The binder, an antibody Fv, covers a mostly helical surface of the Clostridium UPF0122 protein HMPREF1092_00999. At its centre is the target's N-terminal helix, where charged and hydrophobic side chains sit close together.

Target sequence: MEDRVEVSLLMDCYSPLLTEKQRNIMEMYYNEDLSLAEIAEINKTSRQAIHDVIKRCSKQLLAYENKLNLLQKSLNREEKIISILDDLKKKYSINTEEYDMLKEELEDL

Starting design: VH: EVKLVESGGGLVAPGGSLKLSCAASGFDSEFGFESWVRQTPEKRLEWVAYILKVVNSTYYPDTVKGRFTISRDNAKNTLYLQMSSLKSEDTAIYYCIREGQNADYWGQGTTLTVSS VL: DVLMTQTPLSLPVSLGDQASISCRSSQTLVDKRGRNLLEWYLQKPGQSPKLLIYRASNRASGVPDRFSGSGSGTDFTLKISRVEAEDLGVYYCFQLYRNPLTFGGGTKLEIK

Folding the sequences together gives this model.
């Protein structure tokens, strides 16, 4: 069974590249914890068909990350933002509220 | 079916090194959030490292950063924790953890004691 | 670092009582997608910790429905509607939103 943390992170980056049906099935399986049988019943299809969709979507997410590196870049950017802000806080005595505000504004970019 | 087995714990002098292993079976995922968590003699739980399998990104708290390295061997389905410059504060039971869809899997733990 | 504060530290109960455990974080645990990245764990005597609740309110596989998680942002609660003997042990909250990942100090659920 796939790890809910990393798949969720990849879905955050790449879900717009999936069809609405694919996205809904992945959400039901990974975020709502529905069984293959439950998802199959909702979609009026077989458990095997749902399993095949999930496997195909998972491989698509891997292929997108291998080509685009959006998740890797996002994680690296967040780490660098934290490092820079920690250095500035140390040098200029920025308080916690200012630190948190700057971090959120920088992560929104 | 799903099983995690830690090994490599023991008694080490301060400043020493040790490598923990966590062999996994029953996992077939291309994705992974895998961690080492330790429990101190005072029963506090402390996260010490995680790795994301797809992006191969690793993270550490400042207490172990630069001294500990998490890694994995995908062919052996084995997670490692390389520890160096060990201190008495590192004395703990070390658990490997792998999170699944709606569950987690913990090993039984391996004990590291750092004492002169 | 995100400080995770649990109350109470010890919670004596009679079997069949309702139990409520609080966890507060020093920073919000809500991500930009609206998910609360907070987990609850139970460690029974002599065992490894086990996941009870993920994303603040989702029961892990095999967890009885007498366990429920609630809360958002910085204030989180675990409730047990009718305590059973197998529920005794130490409960930990855990945040996985911000590095470093941090646990609460634990709440021991024990018989009066």
């Amino acid at each position: 069974m796939e790890d809910r943390v990393e798949v969720s992170l990849l879905m955050d980056c790449y879900s717009p590249l999936l069809t609405e049906k694919q996205r809904n099935i992945m959400e039901m399986y990974y975020n709502e914890d529905l069984s293959l049988a439950e998802i199959a019943e909702i979609n009026k299809t077989s458990r095997q068909a749902i399993h095949d969709v999930i496997k195909r979507c998972s491989k698509q997410l891997l292929a997108y990350e291998n080509k685009l590196n959006l998740l890797q870049k996002s994680l690296n950017r967040e780490e660098k933002i934290i490092s820079i802000l920690d250095d500035l806080k140390k040098k200029y005595s920025i308080n916690t509220e200012e630190y948190d505000m700057l971090k959120e504004e920088l992560e929104d970019l | 079916e799903v099983k995690l087995v830690e090994s490599g714990g023991g008694l080490v002098a301060p400043g020493g090194s040790l490598k923990l292993s966590c062999a996994a079976s029953g996992f077939d995922s291309e994705f992974g959030f895998e961690s080492w968590v330790r429990q101190t003699p005072e029963k506090r739980l402390e996260w010490v490292a995680y790795i994301l399998k797809v992006v191969n990104s690793t993270y550490y708290p400042d207490t172990v950063k630069g001294r500990f390295t998490i890694s994995r061997d995908n062919a052996k389905n084995t997670l490692y924790l390389q520890m160096s410059s060990l201190k008495s504060e590192d004395t703990a039971i070390y658990y490997c953890i792998r999170e699944g869809q709606n569950a987690d899997y913990w090993g039984q733990g391996t004990t590291l004691t750092v004492s002169s | 670092d995100v400080l995770m504060t649990q109350t109470p530290l010890s919670l004596p109960v009679s079997l069949g009582d309702q139990a409520s455990i609080s966890c507060r974080s020093s920073q919000t645990l809500v991500d930009k997608r609206g998910r609360n990245l907070l987990e609850w764990y139970l460690q029974k005597p002599g065992q490894s910790p086990k996941l009870l609740i993920y994303r603040a309110s989702n029961r892990a596989s095999g967890v009885p429905d007498r366990f429920s998680g609630s809360g958002s942002g910085t204030d989180f609660t675990l409730k047990i509607s009718r305590v059973e003997a197998e529920d005794l042990g130490v409960y930990y909250c855990f945040q996985l939103y911000r590095n470093p990942l941090t646990f609460g100090g634990g709440t021991k659920l024990e018989i009066k």

All structures and binding outcomes here come from a structure prediction model, with nothing measured at the bench. Numbering is sequential along each chain. Binder residues carry VH or VL, and unlabelled residues belong to the target.

Initially, the first two VH loops surround Glu6, the third lies against Arg4, and VL reaches Arg4, Asp12 and Asp33.

## Candidate 1: VH 100

VH Gly100Arg is predicted to be harmless, but brings no gain. This CDR-H3 residue hydrogen-bonds to Arg4 through its backbone, and arginine keeps that bond without adding a steady contact. The starting design remains the running best.

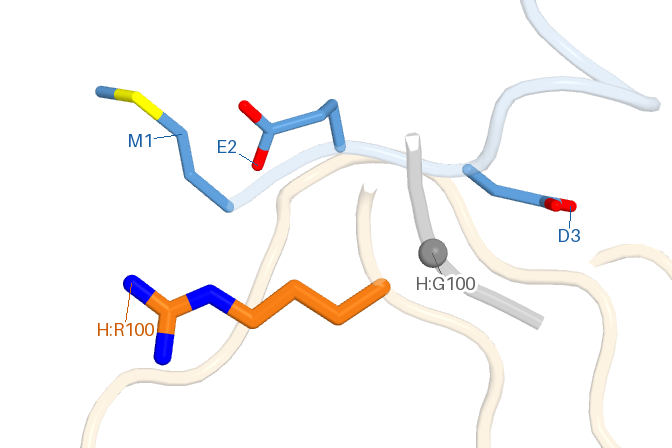
VH Gly100Arg near Met1, Glu2 and Asp3, with the old side chain gray, the new one orange and target residues blue. These views use one predicted model apiece and draw its polar contacts as dashes; the description keeps to bonds found in a majority of the models.

## Candidate 2: VH 33

VH Phe33Ser ties with the running best in silico and is not kept. In CDR-H1, phenylalanine rests against Val5 and bonds to Asp3 through its backbone. Serine engages Met1 instead, while two CDR-H3 links to Arg4 disappear. The new hydrogen bonds may offset those losses.

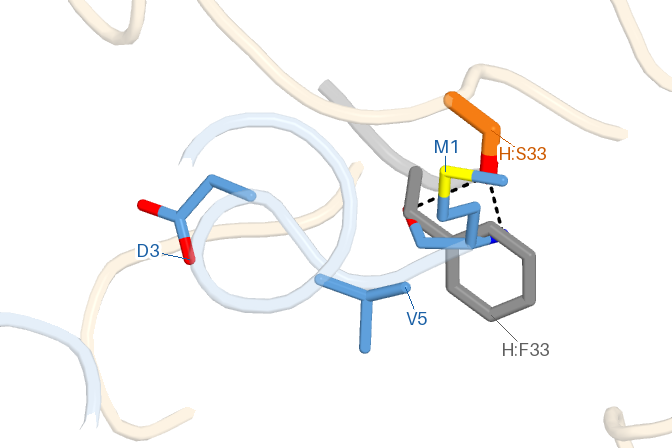
VH Phe33Ser with Met1, Asp3 and Val5.

## Candidate 3: VH 59

The predicted effect of VH Tyr59Ile is neutral, so tyrosine stays. This CDR-H2 residue only grazes Leu75 and Glu79, and isoleucine makes no lasting contact, so there is probably little to lose.

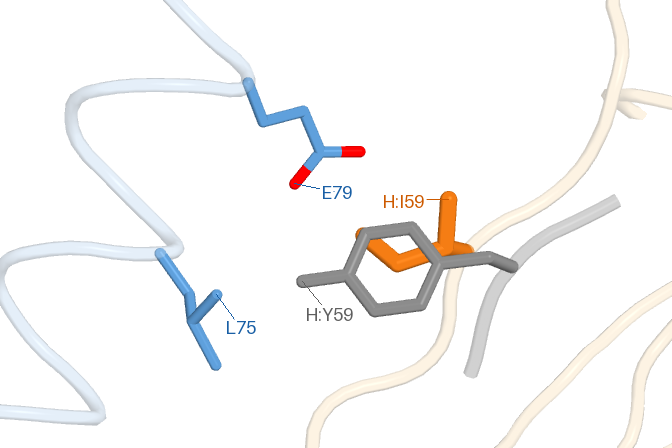
VH Tyr59Ile beside Leu75 and Glu79.

## Candidate 4: VH 32

VH Gly32Arg underperforms badly in silico and is dropped. The CDR-H1 glycine hydrogen-bonds to Glu6 through its backbone, whereas the variant cannot be placed reliably on the target. Arginine might look attractive near an acidic residue, but the loop probably needs glycine's small size or flexibility to approach so closely.

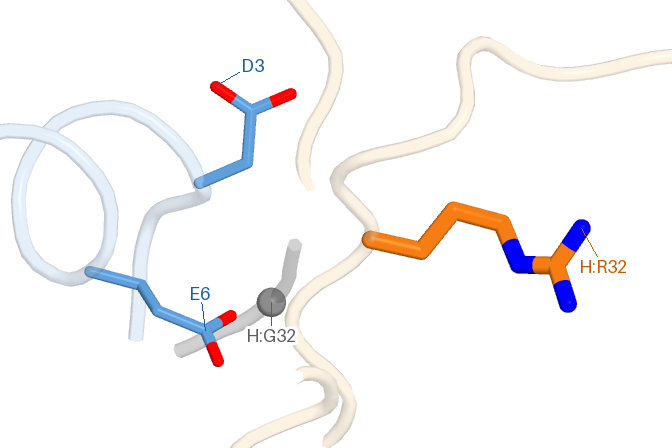
VH Gly32Arg near Asp3 and Glu6.

## Candidate 5: VH 57 and VL 35

VH Ser57Gln/VL Arg35Leu is predicted to be harmful and is set aside. Originally, the serine hydrogen-bonds to Gln72 and the arginine forms a salt bridge with Asp12. Leucine cannot pair with that charge, which is a plausible cause, but with two swaps and no trustworthy modelled complex the blame is uncertain.

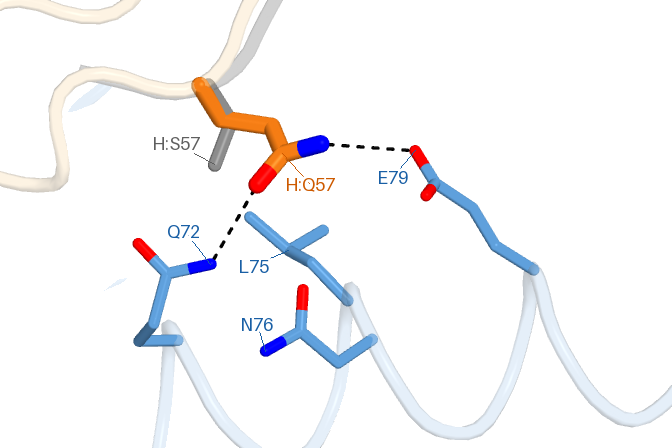
VH Ser57Gln with Gln72, Leu75, Asn76 and Glu79.

## Candidate 6: VH 29 and 101

VH Ser29Ala/VH Gln101Ile leaves predicted binding about the same and is not adopted. Alanine settles against Met1, which serine only brushes. Isoleucine gives up glutamine's hydrogen bond to the Tyr29 backbone but lies against both Tyr29 and Tyr30, perhaps an even trade of polar for hydrophobic contact.

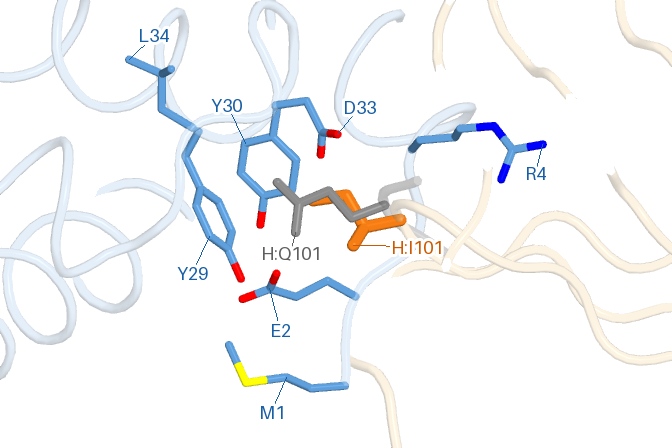
VH Gln101Ile with nearby residues including Arg4, Tyr29 and Tyr30.

## Candidate 7: VH 103 and VL 58

For VH Ala103Leu/VL Asn58Asp, the predicted effect is neutral, and the running best stands. Leucine loses alanine's backbone bond to Arg4, and the new aspartate puts a negative charge near Asp33. A salt bridge appears between VH Asp104 and Arg4, which may compensate.

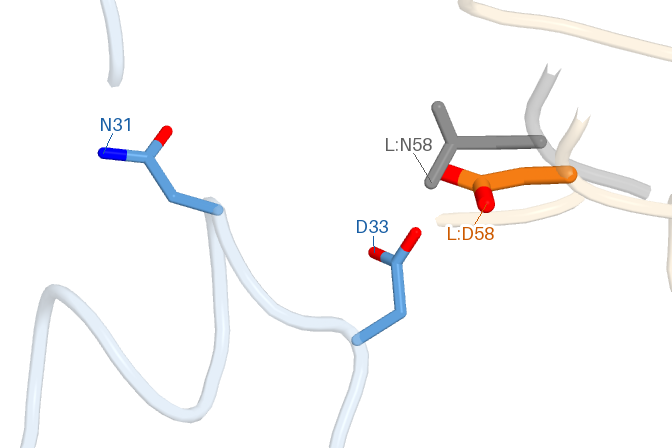
VL Asn58Asp next to Asn31 and Asp33.

## Candidate 8: VH 57 and 104

VH Ser57Arg/VH Asp104Asn outperforms the running best in silico, and both swaps carry forward. Where serine bonds only to Gln72, arginine hydrogen-bonds to Gln72 and Asn76, lies along Gln72 and Leu75, and forms a salt bridge with Glu79. Its long stem and charged tip suit that mixed stretch of helix.

The asparagine merely skims Arg4, replacing an aspartate with no steady contact. The contacts point to arginine as the main contributor, although neither swap is tested alone.

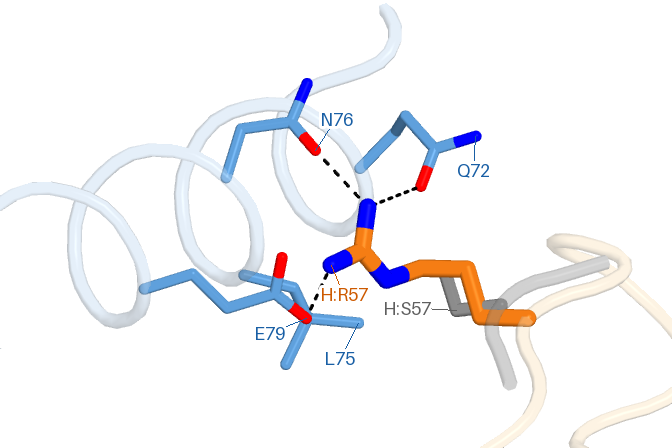
VH Ser57Arg alongside Gln72, Leu75, Asn76 and Glu79.

## Candidate 9: VH 99 and VL 97

VH Glu99Tyr/VL Tyr97Leu is predicted to be helpful and becomes the running best. The CDR-H3 glutamate pairs with Arg4 but also sits near the like charge of Asp3. Tyrosine gives up the salt bridge and packs against Asp3, Arg4 and Val5, while VH Gly100 and VH Ala103 gain backbone bonds to Arg4.

Relieving the repulsion may let the loop seat better. VL 97 has no steady target contact before or after, though an indirect contribution remains possible.

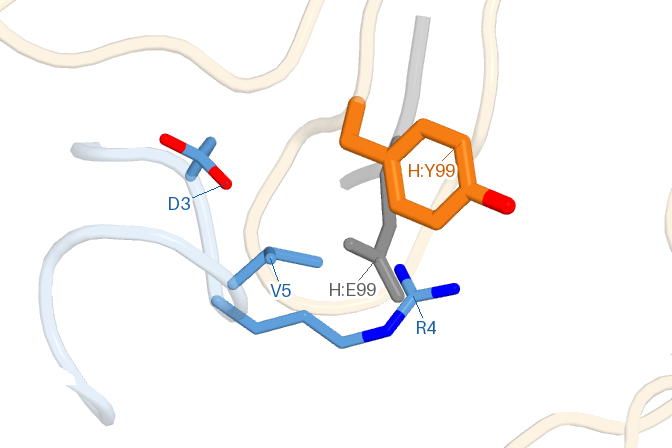
VH Glu99Tyr with Asp3, Arg4 and Val5.

## Candidate 10: VH 55

The predicted effect of VH Val55Tyr is strongly negative, so valine stays. It nestles among Glu65, Leu71 and Gln72, with backbone bonds to Glu6 and Gln72. Tyrosine yields no reliable binding arrangement. Its ring is probably too large for this space and may dislodge CDR-H2.

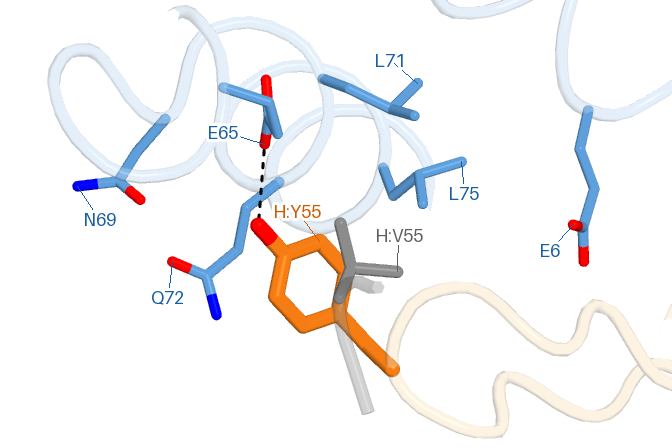
VH Val55Tyr among residues including Glu6, Glu65, Leu71 and Gln72.

## Candidate 11: VL 32 and 39

VL Lys32Arg/VL Glu39Trp underperforms by a wide margin in silico and is discarded. The lysine forms salt bridges with Glu107 and Asp108, whereas arginine turns to Asp12. Tryptophan removes the glutamate's salt bridge to Arg4 and makes no steady contact itself. Arg4 thus loses a counter-charge and ends up near the positive VL Arg55, a likely source of the penalty.

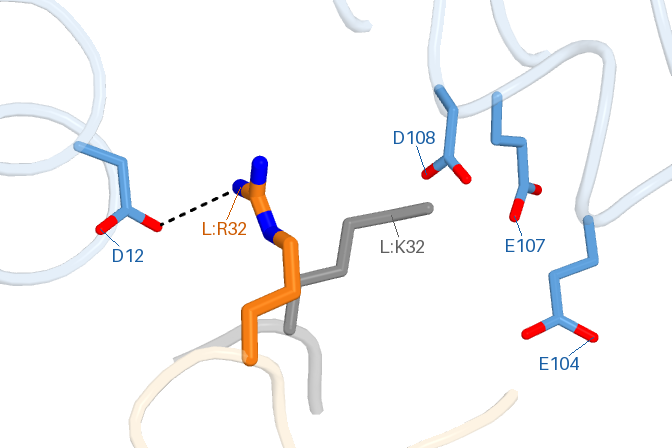
VL Lys32Arg with Asp12, Glu104, Glu107 and Asp108.

## Candidate 12: VH 29 and VL 35

VH Ser29Val/VL Arg35Leu is predicted to be very harmful and is not kept. The serine only brushes Glu2, but the CDR-L1 arginine pairs with Asp12 and hydrogen-bonds to Asn31. Neither replacement holds a contact, and the binder shifts, taking VH Phe33 off Asp3 and Val5. Both candidates containing VL Arg35Leu fall behind, which implicates that swap without isolating it.

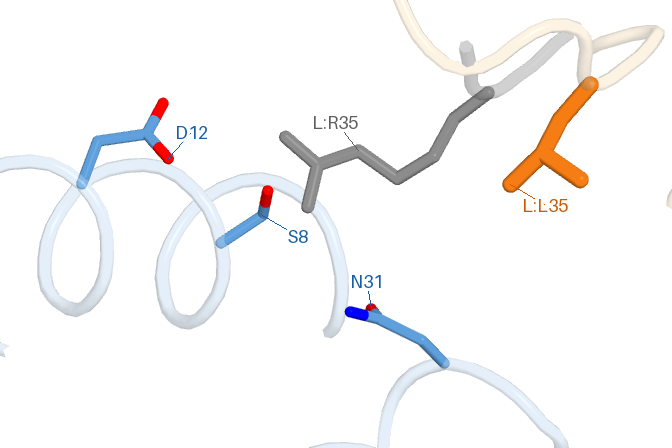
VL Arg35Leu near Ser8, Asp12 and Asn31.

## Candidate 13: VL 32 and 39

With VL Lys32His/VL Glu39Gln, the predicted effect is strongly negative, and the running best is unchanged. Histidine bonds to Asp12 in place of the lysine's links to Glu107 and Asp108. Glutamine bonds to Glu2 rather than Arg4.

Because glutamine is about the size of glutamate, lost charge is a better common explanation than bulk for this result and candidate 11. Both also replace VL Lys32, however, so its share is unresolved.

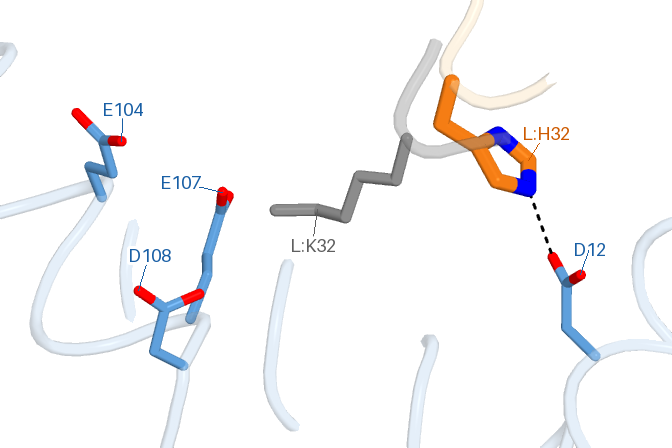
VL Lys32His with Asp12, Glu104, Glu107 and Asp108.

## Candidate 14: VH 99

VH Tyr99Leu underperforms in silico, so tyrosine is retained. Of the ring's three partners, Asp3, Arg4 and Val5, leucine keeps only Val5. The backbone bonds to Arg4 gained in candidate 9 also go. Both side chains are uncharged, which suggests that tyrosine's broad ring contributes something beyond neutrality.

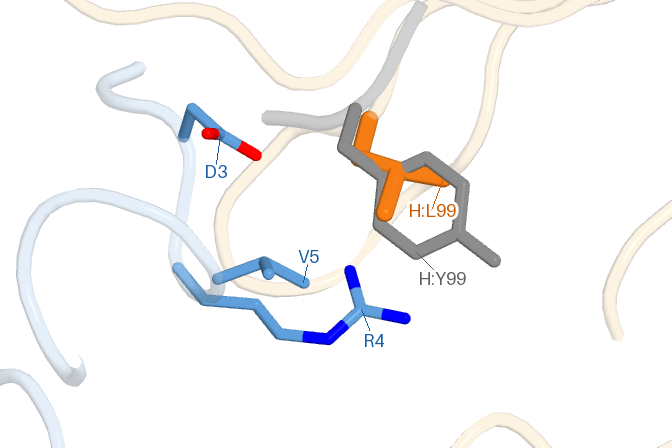
VH Tyr99Leu beside Asp3, Arg4 and Val5.

## Candidate 15: VH 31 and 102

VH Phe31Leu/VH Asn102Gln is predicted to be harmful and is dropped. The phenylalanine spans two helices, touching Val7 and Leu10 on one and Ser58 and Leu62 on the other, as well as Glu2. Leucine no longer reaches Val7 or Leu10. VH 102 makes only glancing contact either way, so poorer filling of this hydrophobic patch is the likelier cause.

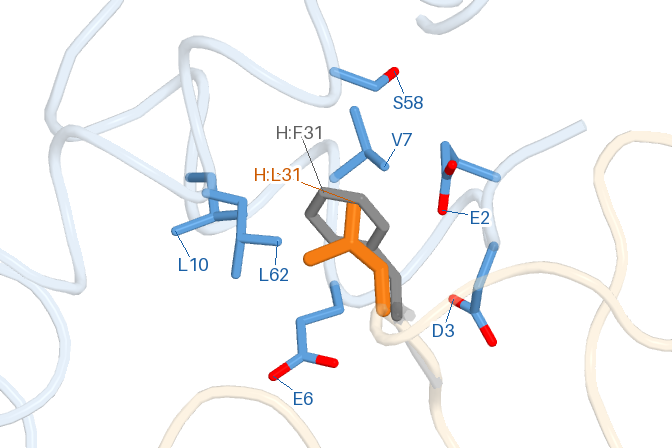
VH Phe31Leu among residues including Val7, Leu10, Ser58 and Leu62.

## Candidate 16: VL 33 and 55

VL Arg33Lys/VL Arg55His comes out level in silico and is not carried forward. Lysine loses the arginine's salt bridges to Asp12 and Glu27. Histidine exchanges hydrogen bonds to Ser8 and the Tyr30 backbone for a bond and packing with Asp33. VL Arg35 picks up contacts with Ser8 and Asn31, which may help balance the losses.

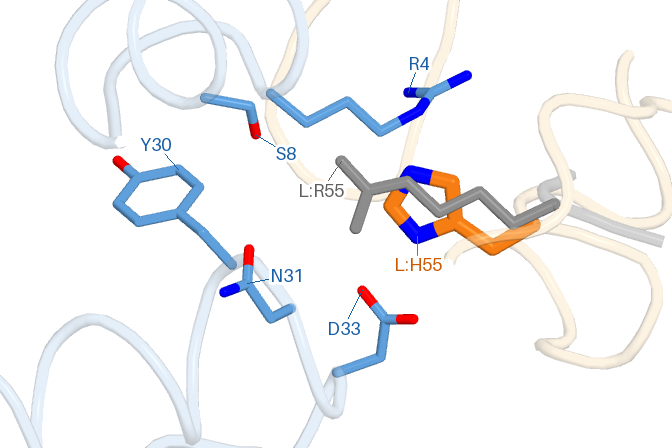
VL Arg55His with Arg4, Ser8, Tyr30, Asn31 and Asp33.

## Candidate 17: VH 53

VH Lys53Ala outperforms the running best by a large margin in silico and replaces it. Both residues bond to Glu6 through the backbone, so the direct contact does not explain the gain. Nearby, VH Phe31 and VH Phe33 now pack against Glu6, and the latter adds a backbone bond to it, although VH Val55 loses its own. Removing the long CDR-H2 side chain may let CDR-H1 close more snugly around Glu6.

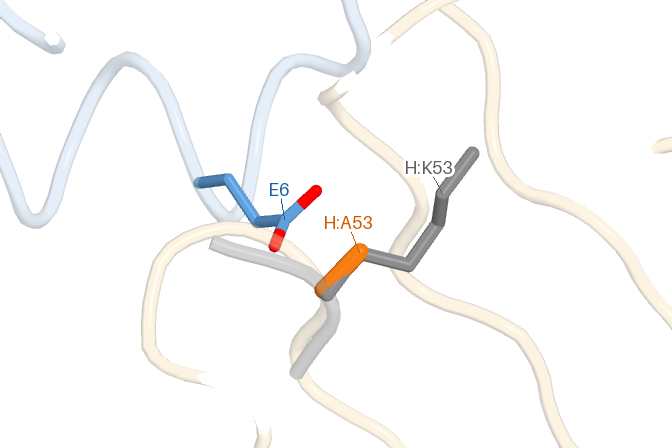
VH Lys53Ala next to Glu6.

## The resulting design

Candidate 17 is the overall best, with predicted binding far better than the start. It carries VH Lys53Ala/VH Ser57Arg/VH Glu99Tyr/VH Asp104Asn/VL Tyr97Leu, and its interface is modelled with confidence.

Final design: VH: EVKLVESGGGLVAPGGSLKLSCAASGFDSEFGFESWVRQTPEKRLEWVAYILAVVNRTYYPDTVKGRFTISRDNAKNTLYLQMSSLKSEDTAIYYCIRYGQNANYWGQGTTLTVSS VL: DVLMTQTPLSLPVSLGDQASISCRSSQTLVDKRGRNLLEWYLQKPGQSPKLLIYRASNRASGVPDRFSGSGSGTDFTLKISRVEAEDLGVYYCFQLLRNPLTFGGGTKLEIK

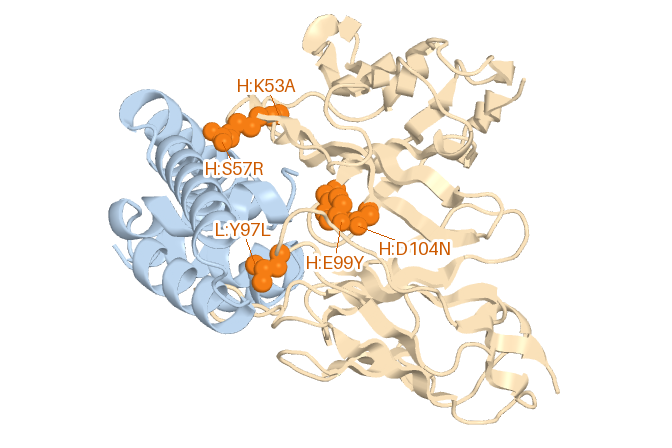
The whole final complex, with the target pale blue, the binder pale orange and side chains that differ from the start as orange spheres.

## What this target wants

The predictions favor a binder that grips the N-terminal helix at Glu6 and Arg4. Glu6 is held by backbone hydrogen bonds, with compact residues preferred around it: glycine at VH 32, alanine at VH 53 and valine at VH 55. Arg4 appears best served by an aromatic ring at VH 99 and a negative charge at VL 39.

Paired swaps, which are less conclusive, supply the evidence for VL 39. They also support phenylalanine at VH 31 for the Val7, Leu10 and Leu62 patch, arginine at VH 57 for the stretch from Gln72 to Glu79, and arginine at VL 35 for Asp12. Lysine at VL 32 is prudent to keep. VH 33, 59, 100 and 101 tolerate the swaps tried without gaining from them.

For predicted binding, avoid bulky side chains at VH 32, 53 and 55, leucine in place of the rings at VH 31 and 99, and loss of the charges at VL 35 and 39.